Target, the YjbR protein from Paucidesulfovibrio: MADDFRTLLKEAYRSPDGWGRTYEELKVGGVFTLSVQASDTHSSTPEEILDDPFQYEAFEVTLSQDDAPFIDTPGKGAWDELKQRPWAEKFGRGYIAGVRVAEYLPVAEVQRVFDDLEAYAENKGK

Starting nanobody binder, numbered sequentially along the chain: QVQLVETGGGLVQPGGSLRLSCTASGFTVGLFSMTWYRQAPGKQRELVAVIYSGDDKTNYTDSVRGRFTISRDNTKNMVYLQMNSLKPEDTAVYYCNVLGGPSWGQGTQVTVSS

Every structure and outcome here is a computed view of the interface, not a laboratory measurement.

## Variant 1

Problem: Binder S33, in CDR1, hydrogen-bonds to target E25 through both side chain and backbone. Consider S33L. Is it predicted to raise, lower or preserve binding?

Solution: Lower it, greatly. No reliable complex emerges. Leucine lacks serine's hydroxyl and probably crowds this polar site.

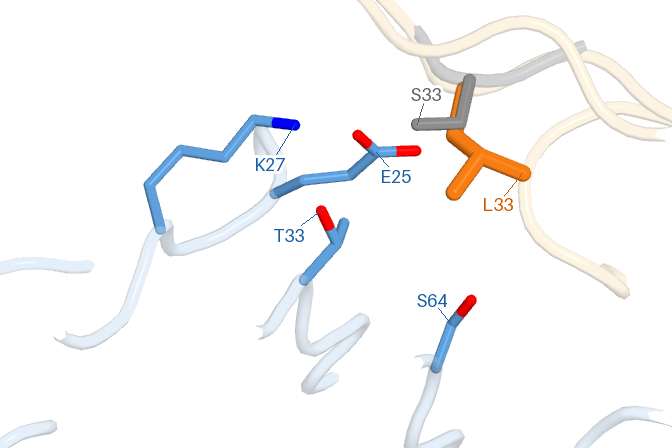
S33L overlaid on the parent's pose near target E25 and K27, with the old side chain gray, the new one orange and target residues blue. Only one of the repeated predictions is pictured each time, with dashes for its possible hydrogen bonds; the description keeps to bonds found in a majority of the models.

## Variant 2

Problem: Would ordering S33R, which replaces the same partner of target E25, give me a better predicted binder?

Solution: No, a far worse one, with no dependable placement. Arginine could in principle pair with glutamate, but its length probably outweighs that attraction.

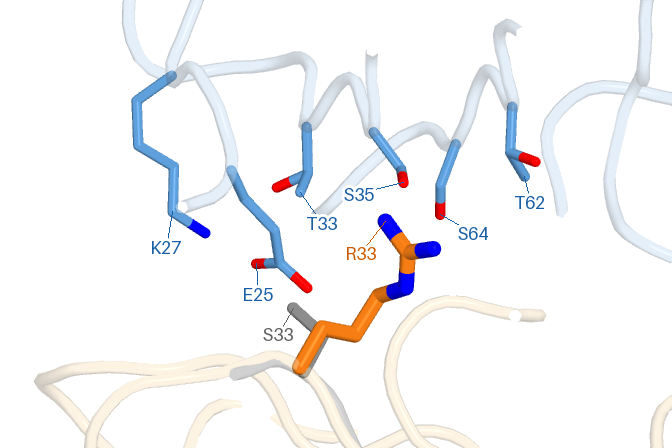
S33R overlaid on the parent's pose near target E25, K27 and T33.

## Variant 3

Problem: Is S33K, again at the serine bonded to target E25, predicted to harm binding?

Solution: Yes, severely. The binder's position becomes uncertain. Lysine is slimmer than arginine, but apparently still too long.

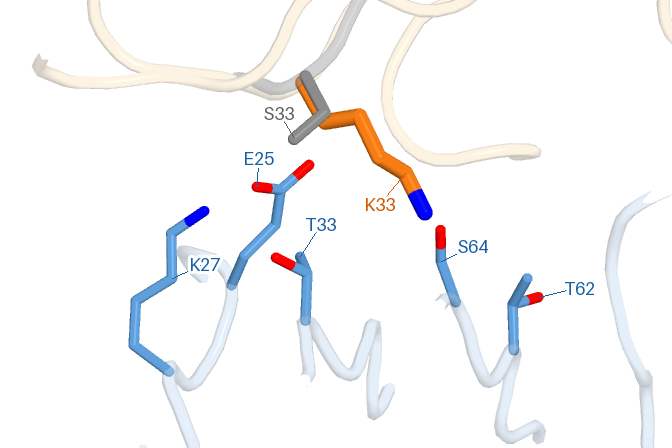
S33K overlaid on the parent's pose near target E25, K27 and T33.

## Variant 4

Problem: Binder L99, in CDR3, rests against target T33 and S64. Describe the predicted binding consequence of L99K.

Solution: Decline. The drop is large and leaves no trustworthy pose. Burying a charge where leucine sat is probably costly.

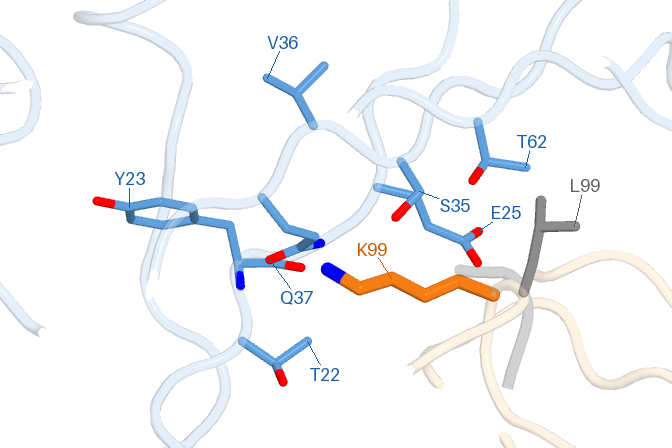
L99K overlaid on the parent's pose near target E25, S35 and T62.

## Variant 5

Problem: Consider S33Y, which exchanges the binder serine bonded to target E25 for another hydroxyl-bearing residue. Is predicted binding raised, lowered or preserved?

Solution: Sharply lowered, with no convincing complex. Tyrosine holds its hydroxyl beyond a bulky ring. Every replacement tried here is larger than serine, which suggests limited room.

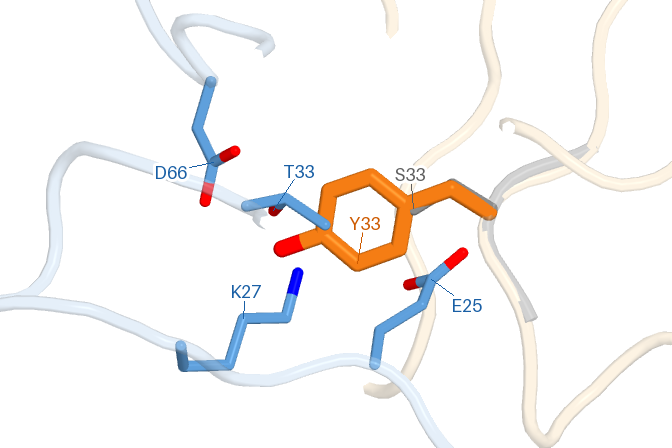
S33Y overlaid on the parent's pose near target E25, K27 and D66.

## Variant 6

Problem: Binder L31, in CDR1, has no consistent contact with the target. Would ordering L31I give me a better predicted binder?

Solution: Yes, a better one, and L31I enters the parent sequence. Isoleucine only grazes target A12, which hardly explains the gain. Branching nearer the backbone may help settle the loop.

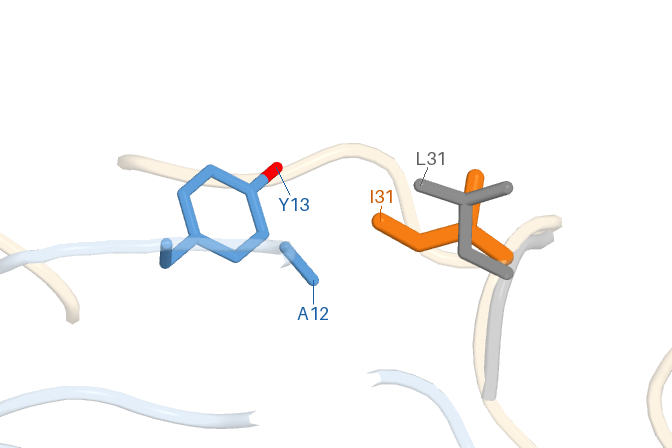
L31I near target A12 and Y13.

## Variant 7

Problem: Binder F32, in CDR1, lies against target A12, Y13, T22 and E25. Is F32I predicted to harm binding?

Solution: No, it is predicted to help, and the parent sequence keeps it. Isoleucine retains only the E25 contact. However, the backbone of binder V2 now hydrogen-bonds to target S15, and binder N97 and S103 meet target W19 as binder V98 leaves it. Removing the ring may let the binder seat more comfortably.

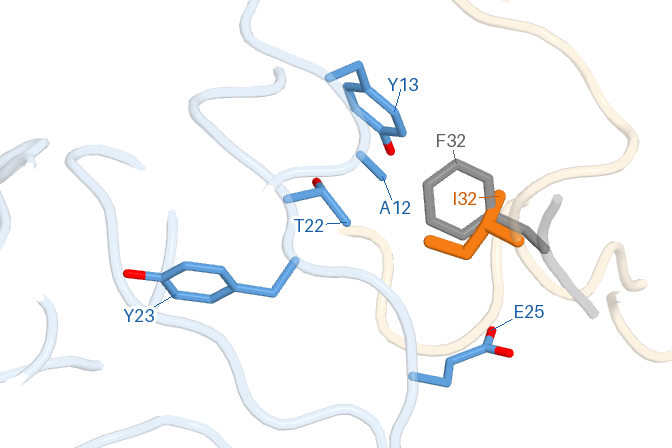
F32I near target A12, Y13, T22 and E25.

## Variant 8

Problem: Binder G101, in CDR3, brushes target W19. Describe the predicted binding consequence of G101P.

Solution: Improvement. G101P joins the parent sequence. Proline lightly contacts target H42 and E60, and the backbone of binder G100 gains a hydrogen bond to H42. Binder S53, P102 and S103 lose contacts with target K27, T41 and G18, respectively. Proline probably stiffens the loop in a useful shape.

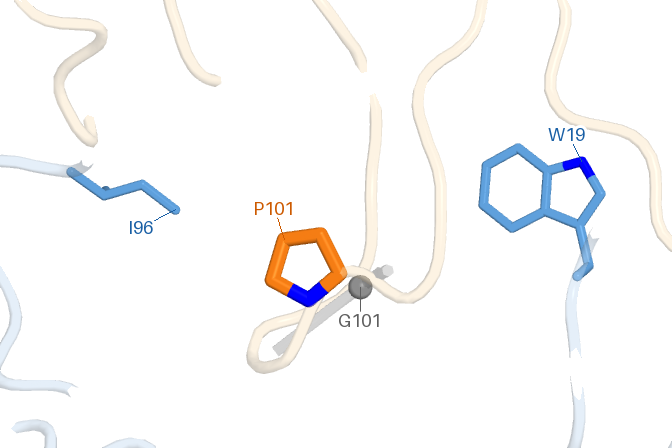
G101P near target W19 and I96.

## Variant 9

Problem: Binder S103, in CDR3, sits against target W19. Consider S103W. Is it predicted to raise, lower or preserve binding?

Solution: Lower it substantially. Tryptophan only skims target W19 and T22. Binder R65 gains contact with target A68, but binder V2 loses target S15 and binder L4 loses W19. The large ring seems to displace the binder's N-terminal strand.

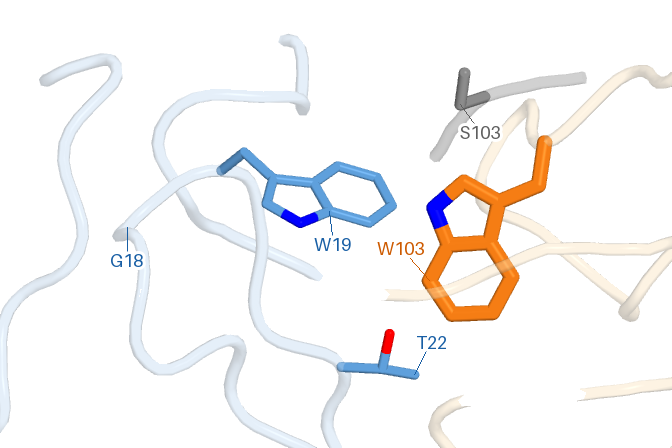
S103W near target G18, W19 and T22.

## Variant 10

Problem: Binder N59, in CDR2, hydrogen-bonds to the target backbone from Q65 through A68 and touches D66, D67 and F70. Would ordering N59T give me a better predicted binder?

Solution: No, a worse one. Threonine contacts target A68 and F70 but hydrogen-bonds only to the A68 backbone. Its short side chain probably cannot match the amide's reach along this loop.

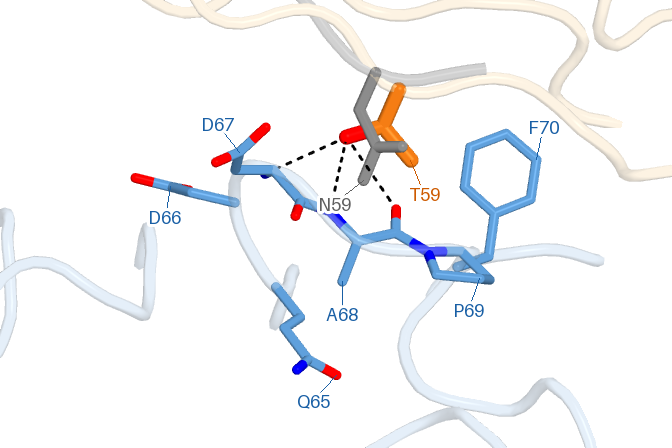
N59T beside the target loop from Q65 to F70.

## Variant 11

Problem: Binder I31 now nestles against target A12. Is I31R predicted to harm binding?

Solution: Yes, it is likely harmful. Arginine keeps the A12 contact, hydrogen-bonds to the backbone of target E11 and forms a salt bridge with target E24. Yet binder G100 loses its bond to target H42, and binder S103 loses target W19. The new polar links, probably exposed to water, may not repay the disturbance to CDR3.

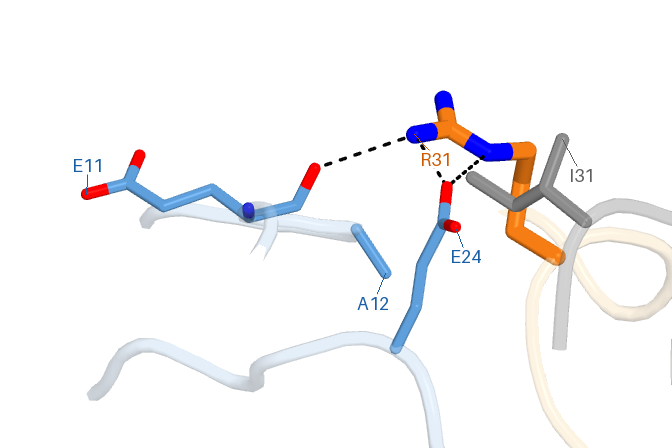
I31R near target E11, A12 and E24.

## Variant 12

Problem: Binder L99 now touches target E25 as well as T33 and S64. Describe the predicted binding consequence of L99S.

Solution: Decline. It is steep, and no credible arrangement is found. Serine probably leaves a gap. Together with the lysine result, this suggests a need for nonpolar bulk, even among polar neighbours.

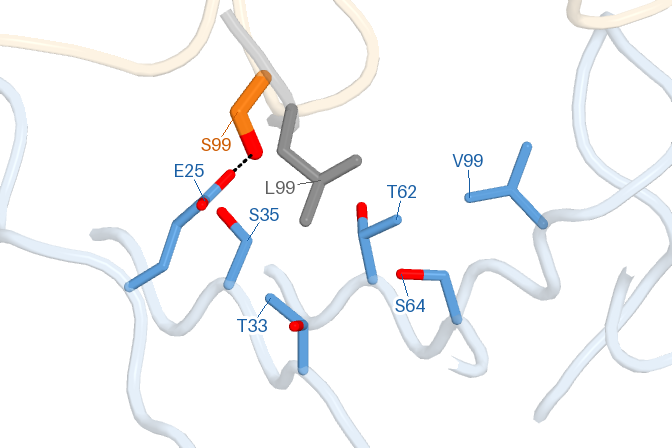
L99S near target E25, T33 and S64.

## Variant 13

Problem: Consider N59R, at the binder asparagine bonded to the target backbone from Q65 to A68. Is predicted binding raised, lowered or preserved?

Solution: Markedly lowered, and the complex is left unresolved. Target D66 and D67 offer negative charge, but arginine probably overshoots the backbone groups that asparagine fits.

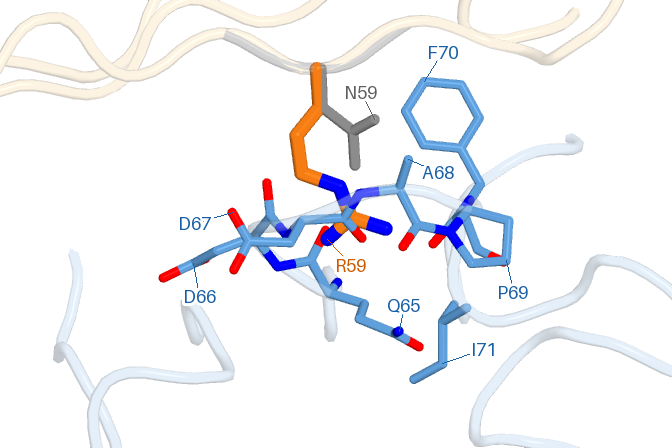
N59R overlaid on the parent's pose beside target Q65 to I71.

## Variant 14

Problem: Would ordering S103T, at the binder serine lying against target W19, give me a better predicted binder?

Solution: No, a roughly equivalent one, so the parent sequence keeps serine. Threonine maintains the W19 contact, and binder Q44 gains a hydrogen bond to the backbone of target Y95. There appears to be room for an extra methyl group, though not for tryptophan's ring.

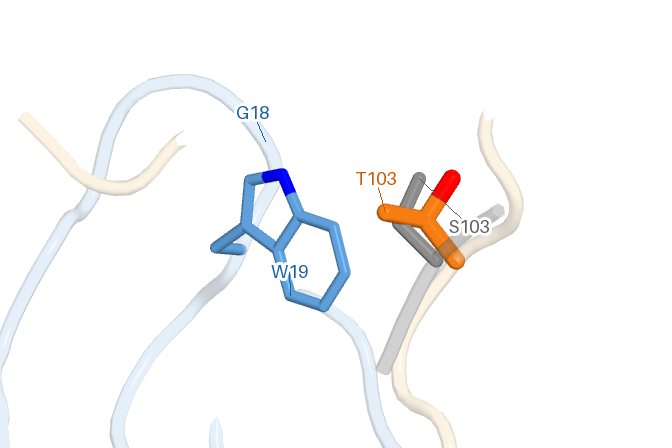
S103T near target G18 and W19.

## Variant 15

Problem: In the current parent sequence, binder L99 lies against target E25, T33 and S64. Is L99K predicted to harm binding in this setting?

Solution: Yes, badly, again without a reliable pose. The swaps adopted since Variant 4 do not rescue it, and nearby target E25 apparently cannot compensate for losing leucine's nonpolar fit.

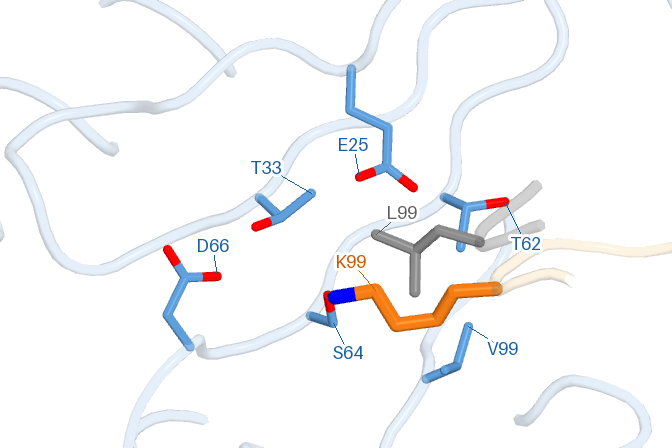
L99K near target E25, T33 and S64.

## Variant 16

Problem: Binder P101 makes glancing contact with target H42 and E60. Describe the predicted binding consequence of P101Y.

Solution: Decline. Tyrosine hydrogen-bonds to the backbone of target G18 and lies against target W19, T41 and H42. Binder S53 and K57 gain bonds to target K27 and G30, while binder Q44, N59 and N97 lose contacts with target A97, D66 and W19, respectively. Since proline outperforms both glycine and tyrosine, loop shape probably matters more here than contact area.

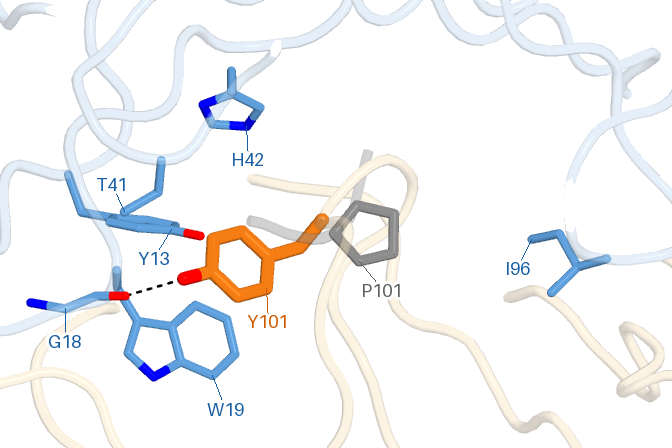
P101Y near target G18, W19, T41 and H42.

## What the target favors

The best design carries L31I, F32I and G101P. It is predicted to bind far better than the start, with a confidently modelled interface.

Final sequence: QVQLVETGGGLVQPGGSLRLSCTASGFTVGIISMTWYRQAPGKQRELVAVIYSGDDKTNYTDSVRGRFTISRDNTKNMVYLQMNSLKPEDTAVYYCNVLGPPSWGQGTQVTVSS

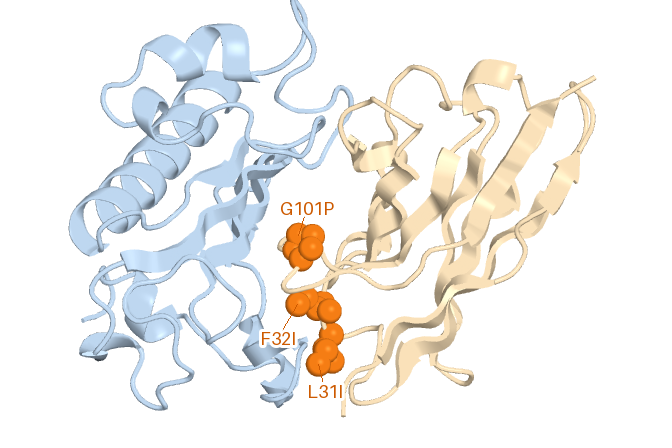
The final complex, with the target pale blue, the binder pale orange and the changed side chains as orange spheres.

The predictions favor keeping a small serine at binder position 33 for target E25, a nonpolar leucine at 99 against target E25, T33 and S64, and an asparagine at 59 for the target backbone from Q65 to A68. They also favor isoleucine at binder positions 31 and 32, proline at 101, and serine or threonine at 103 beside target W19.

Other modelled contacts go untested by swaps. Binder V2, L4 and P102 help surround target W19, and binder Y37 and W104 meet target I96. Binder R45 and L47 pair with the backbone of target A97, binder Y52 bonds to target S64 and Q65, and binder K57 forms a salt bridge with target D67.

The predictions disfavor larger side chains at binder position 33, lysine or serine at 99, threonine at 59, and bulky rings at 101 or 103. Adding positive charge near the target's acidic residues fares worse wherever it is tried, and extra local contacts can come at the expense of the wider fit.